Student: The target is a bacterial AB hydrolase-1 domain-containing protein, possibly just one domain of it.

Target sequence: MTFKYIDRNYRDSVVIIPGWATDYRIFNCLDLDFNYFLPVDFSPFCFKKDLLAELRRNKVKKISLFGWSLGGFVAVEFAGRHPDIINELILVSIRKKYERGEIAAIRKYLKRNKKGYLYKFYKQCFSNREEMQWFRENLLEDYYKKFNLNYLLKTLEYLEKAEINPELLNGIERIKIIHGEHDRIAPMQEAIDIKSVLTHSKFICIKDAGHMPFSKENFNKFL

Starting 90-residue minibinder: MKRTAKIRRVSKNKARITVTRTDDDGDSKVILTVELDLDDNGKITSSDIFTLVGSSGPINAEDVSFVMKFISALYDKKLDFDKFYEELED

Predicted structure:
């Protein structure tokens, strides 16, 4: 995979890491006070190697990470191994792990009806019809074409094995944990449990938000 | 079980809410503390977001719902922290 760089005239840069069955285009609504590194053709398996190469090529000494959902596991894994280069770790809609029974049920549904499962998943990300309508009009068809069954099943294998161990993050001073009140994919209690171990982190709850709390109109004002 | 919340100003642009849970035996303990932004007029700037500062154990969804309800009741009100100290109950 490669990275798209967007210079937004800030001192600091952030890598914005997508969730399962999405890519960088889902972050169109974000307006963070960072320059952006956006993974193109994102792979959780290649992320660490490719990010390290990108940072070396551009002589980047410090980087922030914004990890959403699956991207949260990827962000934690990278940050835990490279704490000295992390400026800030922003974790959105995280949980400790997905249960094997959950992943097995998703795999079965995908094999039977890929588009049906994907639509259900995306619908759970949004908090209202207007946000879902925007996604339907702008990204849904492209995502159906881009994310074939083999890719979806392989990235589920990553989720099946992924686990957040918050004790590995003790070397990182600036951590934010951001969660939607009504997240039906990542139960908020699991993010609260992670916060309970990372006592120095900030936990931010977003009212009426689902699995994609950064879609809320005022999200950027509260970061 | 019963929850109460108290709000106080901690700086010019920040308020802190402390939530206490009291069980059926009358035993009380502080369970969570959250922070909110205030504007220059002493108003809470959002009903949609809070920052968890600390907790003294597991927090459930009802605890979070209670905090959101308390914030919503105070949202967009000018709080006079010299004269005003508000408690709410479940």

Where does it sit?

Tutor: Its fourth strand pairs with the target strand K202 to I206, flanked by target residues including M188, I192 and F222. Positions above 90 always belong to the target, and the lower ones we discuss to the binder. All structures and outcomes here are computed, with no experimental confirmation.

Student: Is the F50M variant expected to keep, gain or lose binding?

Tutor: Likely to gain. Methionine keeps this strand position's backbone hydrogen bond and packing with C205, and also reaches F203. Its flexible chain may fit better than a rigid ring. This becomes the working design.

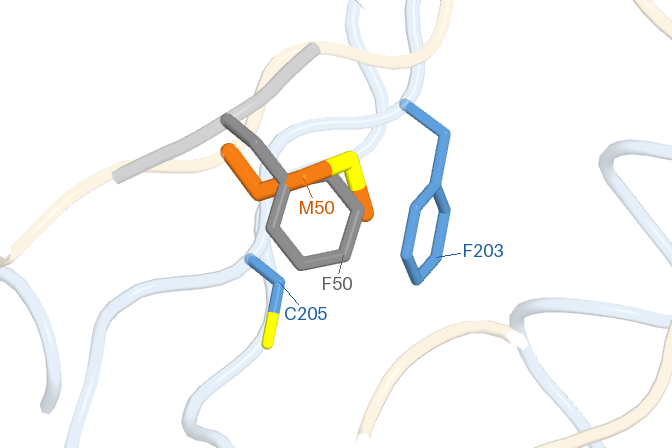
F50M beside target F203 and C205, with the old side chain gray, the new one orange and target residues blue. These views use one predicted model apiece and draw its polar contacts as dashes; the description keeps to bonds found in a majority of the models.

Student: What does M50R+L52Y+A61I do to binding?

Tutor: It weakens predicted binding sharply, so we discard it. M50 and L52 pair with the target strand, and helix residue A61 makes a backbone hydrogen bond to Q189, but the variant cannot be placed reliably. Added charge or bulk could be responsible.

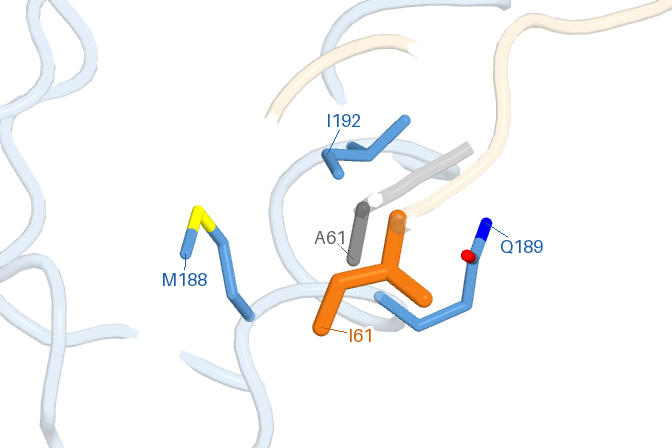
A61I with target M188, Q189 and I192.

Student: Up, down or flat: how does L52I affect binding?

Tutor: Up, by prediction, and we keep it. Isoleucine retains the backbone bond and packing with F203, while contact with K195 and M50's packing disappear. Those losses don't explain a gain, but beta-branched residues favor strands, which may help.

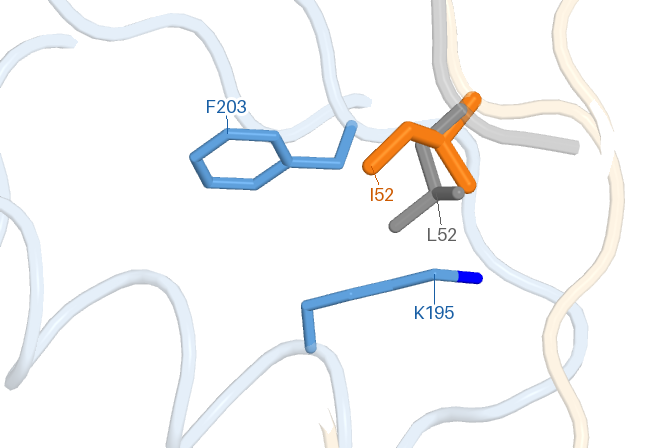
L52I with target K195 and F203.

Student: Does I49Y+T51E+S55V make this a better binder?

Tutor: Yes, a much better one in the model. Along the strand, Y49 trades I206 for I204 and keeps F222. E51 adds K202 to threonine's contact with I204. Where serine only grazes K195, V55 rests against I192 and S196, and I52 now meets I192 too. Nonpolar coverage and an acid near a lysine plausibly help, though the credit can't be divided. All three join the working design.

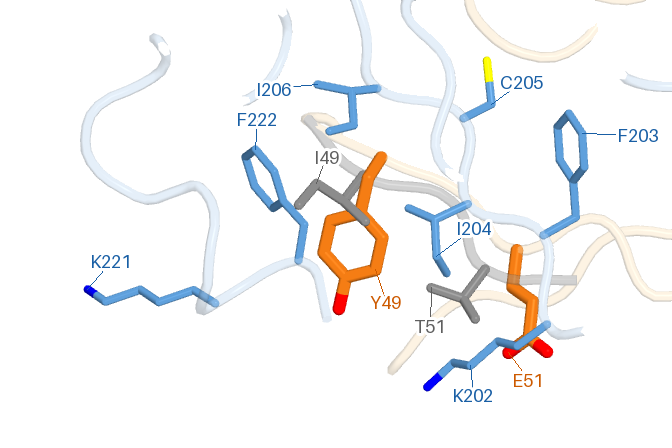
I49Y and T51E with target K202 through I206, K221 and F222.

Student: What is the expected affinity change for E51F?

Tutor: A decrease. Phenylalanine still touches K202 and I204, but offers the lysine no negative charge, which may be the cost. V55 also loses S196. E51 stays.

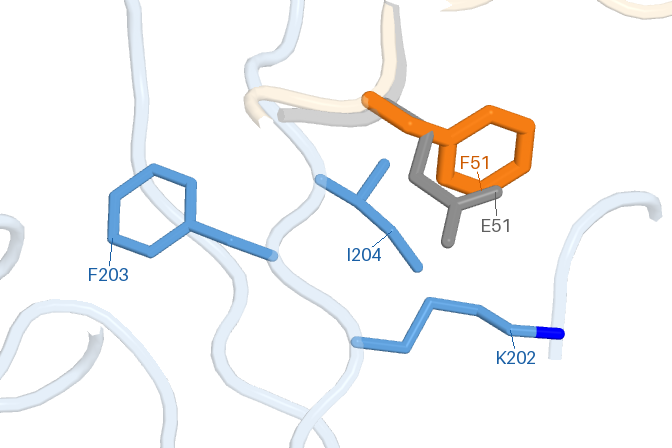
E51F with target K202, F203 and I204.

Student: Tell me whether Y75F affects binding.

Tutor: It doesn't appear to in the prediction. Neither ring makes lasting target contact from this helix position, so the hydroxyl seems dispensable. We leave Y75 in place.

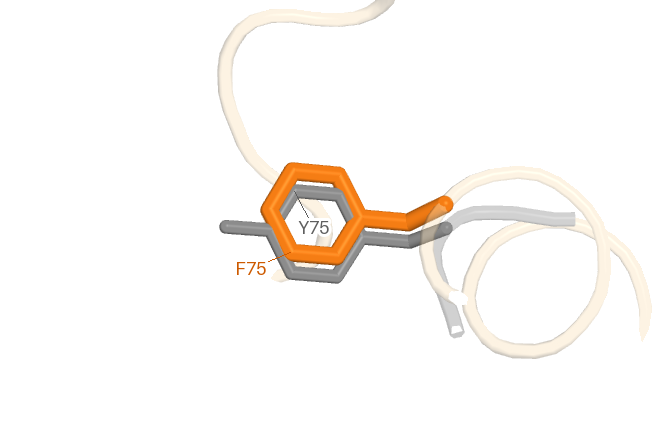
Y75F, with no target residue close enough to draw.

Student: Should A61D keep, gain or lose binding?

Tutor: It is likely to keep it. Alanine now has no stable contact, and aspartate only brushes M188, probably too little to matter. We don't adopt it.

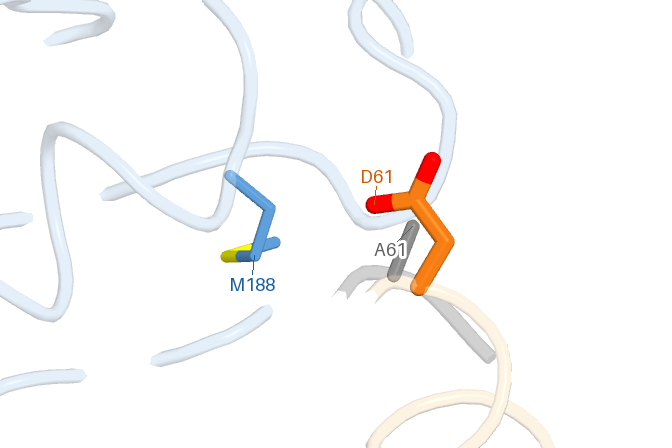
A61D with target M188.

Student: What does M68L+I71M+Y75F do?

Tutor: It weakens modelled binding and is dropped. In the helix, M68 spans E181, C205 and K207, whereas the shorter leucine reaches only E181. S72 also loses its hydrogen bond to K207. M71 makes no lasting contact and F75 merely skims K207, but we can't blame leucine alone.

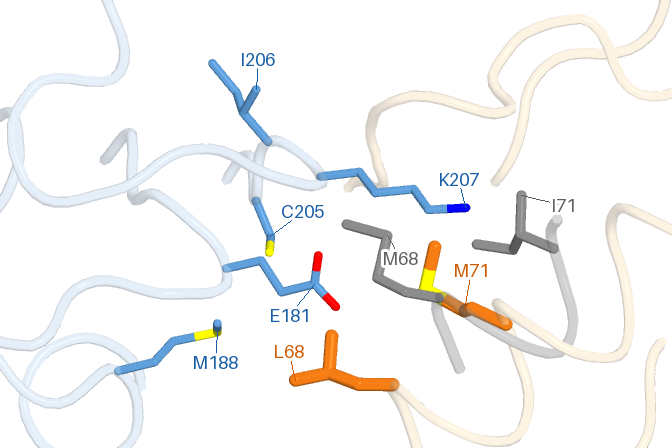
M68L and I71M with target E181, M188, C205, I206 and K207.

Student: Up, down or flat for G54L+I71M+Y75F?

Tutor: Down, as computed, so we pass on it. Neither strand position 54 nor the two helix positions engage the target consistently, before or after. The contacts leave this loss unexplained.

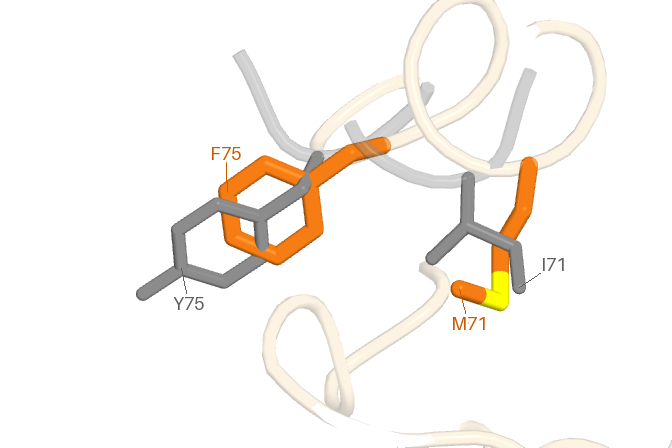
I71M and Y75F, with no target residue close enough to draw.

Student: Does S47D+M50Y+S65Y improve the binder?

Tutor: No, it's predicted to be about the same. Y50 keeps methionine's C205 contacts and adds a hydrogen bond to E181, but M68 loses C205 and K207, perhaps offsetting that. Loop position 47 still grazes K207, and helix position 65 loses its faint contact with E181 and H182. The working design stands.

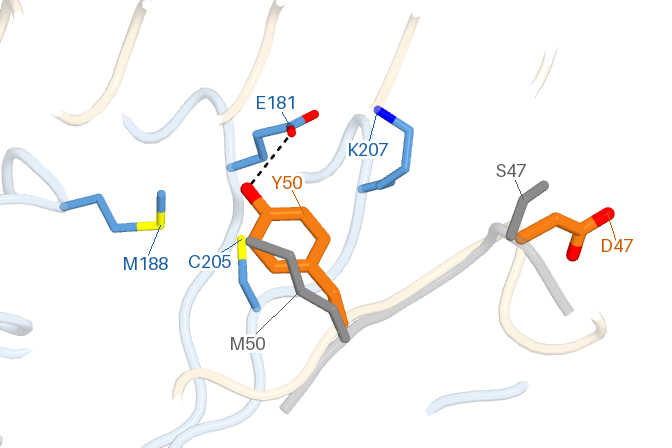
M50Y and S47D with target E181, M188, C205 and K207.

Student: What affinity change is expected for I71M alone?

Tutor: A decrease, even though D48 gains bonds to N218 and K221. Neither residue at 71 holds the target, so isoleucine may support the binder's own fold, and we retain it. This replacement could also account for the losses in both combinations containing it.

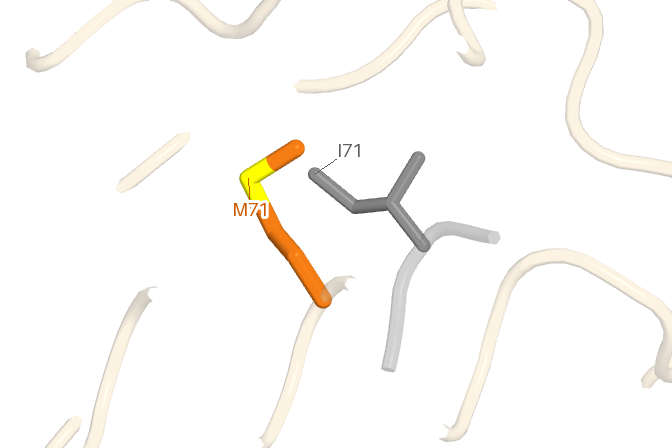
I71M, with no target residue close enough to draw.

Student: Tell me whether E51K affects binding.

Tutor: It seems to: predicted binding weakens greatly. Glutamate lies against K202 and I204, while lysine leaves K202 and only skims F203, I204 and F222. I52 and V55 both lose I192. Repulsion from K202 is a reasonable inference, and E51 remains.

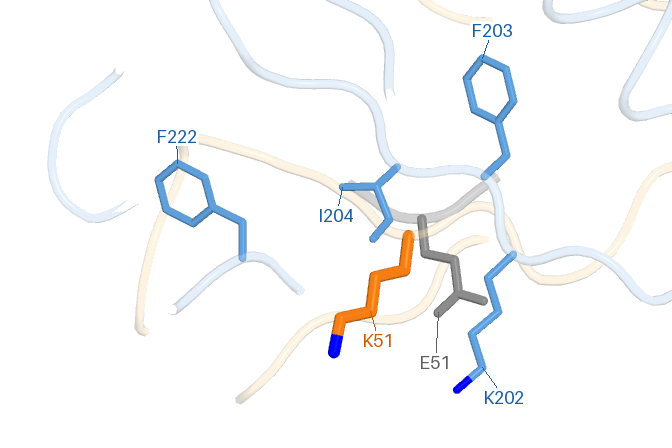
E51K with target K202, F203, I204 and F222.

Student: Would Y49F+E51R+S72E keep, gain or lose binding?

Tutor: It is likely to lose a great deal, so it is set aside. F49 adds I206 to tyrosine's contacts, and E72 exchanges serine's hydrogen bond to K207 for a salt bridge. But R51 leaves K202, much as lysine does, making positive charge there the leading suspect.

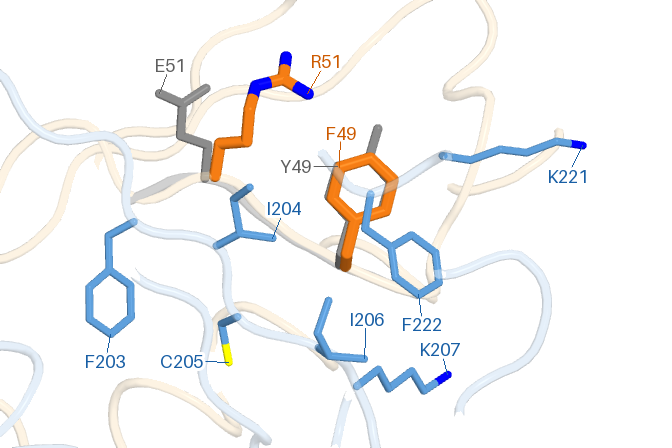
Y49F and E51R with target F203 through K207, K221 and F222.

Student: What does S47Q+I52L+S72L do to binding?

Tutor: It weakens it severely in the model, and none is kept. Q47 still brushes K207, and L52 keeps isoleucine's partners, but L72 cannot hydrogen-bond to K207 as serine does. That loss and undoing the favorable L52I may both contribute.

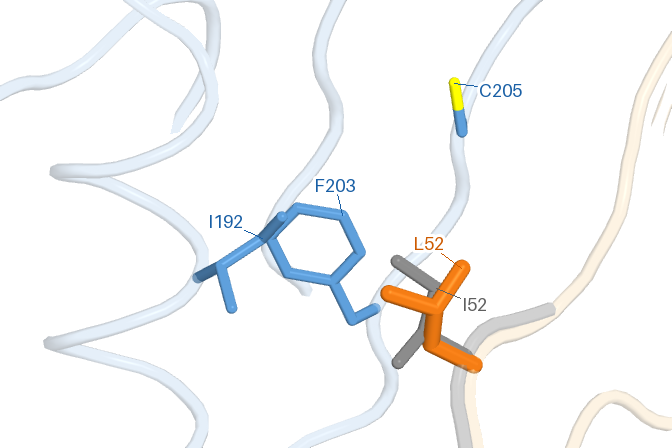
I52L with target I192, F203 and C205.

Student: Up, down or flat for D48E+I59L+M68Q?

Tutor: Far down, by prediction, so nothing carries forward. In the loops, E48 preserves the backbone bond to K207 and L59 still meets I192. Polar Q68 gives up methionine's E181, C205 and K207 for M188. That is the clearest change, though it isn't isolated.

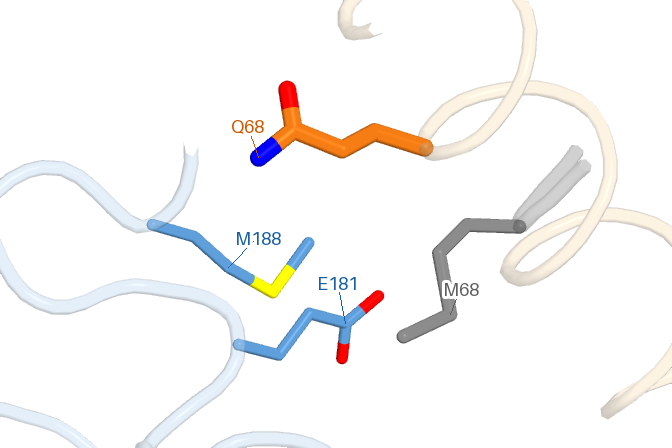
M68Q with target E181 and M188, the old binder laid onto the new pose.

Student: Does M50K+E51D+V55A make a better binder?

Tutor: No, a far worse one as modelled, and we discard it. With no trustworthy placement, new contacts are unknown. It charges the residue facing C205, shortens the acid beside K202 and trims the valine covering I192, and any of these might hurt.

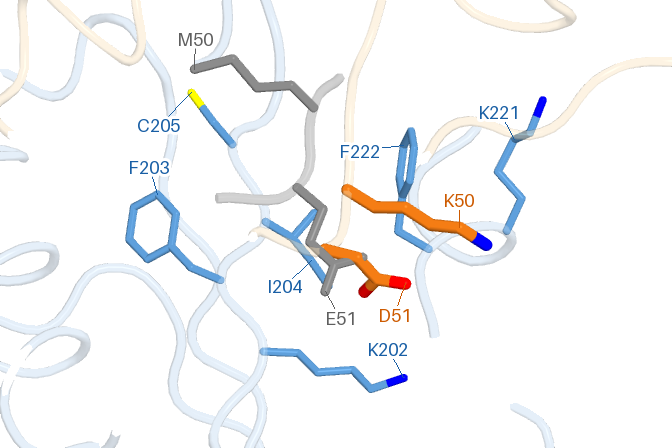
E51D and M50K with target K202 through C205, K221 and F222.

Student: What is the expected affinity change for I52W?

Tutor: A large decrease. Tryptophan keeps I192 and F203 and adds K195, but E51 loses K202, and V55 loses I192 and S196. The bulky ring probably displaces its neighbors, so I52 stays.

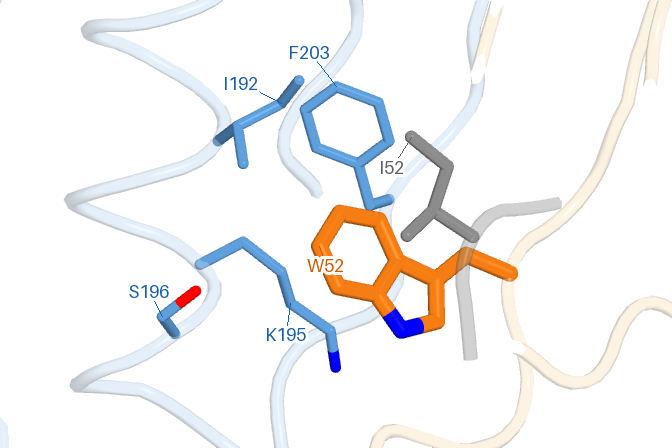
I52W with target I192, K195, S196 and F203.

Student: Which design is best overall?

Tutor: The one carrying I49Y+F50M+T51E+L52I+S55V, with a confidently modelled interface and much stronger predicted binding than the start.

Final sequence: MKRTAKIRRVSKNKARITVTRTDDDGDSKVILTVELDLDDNGKITSSDYMEIVGVSGPINAEDVSFVMKFISALYDKKLDFDKFYEELED

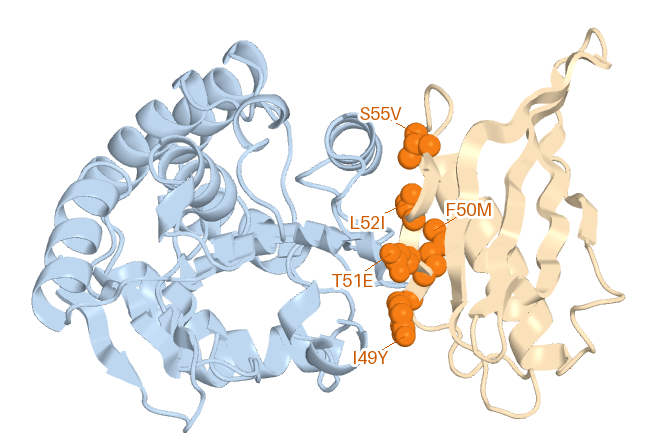
The final complex, with the target pale blue, the binder pale orange and side chains that differ from the start as orange spheres.

Student: What does this target want from a binder?

Tutor: The predictions favor a paired strand, with backbone bonds from binder positions 48, 50 and 52 to target K207, C205 and F203. They favor an aromatic at 49 against I204 and F222, methionine or possibly tyrosine at 50, and glutamate at 51 beside K202. Compact, branched side chains at 52, 55 and 59 cover I192. In the helix, keep M68 across C205, a hydrogen-bonding residue at 72 for K207, and I71, although it lies off the interface.

They disfavor positive charge or phenylalanine at 51, tryptophan at 52 and methionine at 71. Positive charge at 50 and replacements of M68 also look risky, though that evidence comes only from combinations.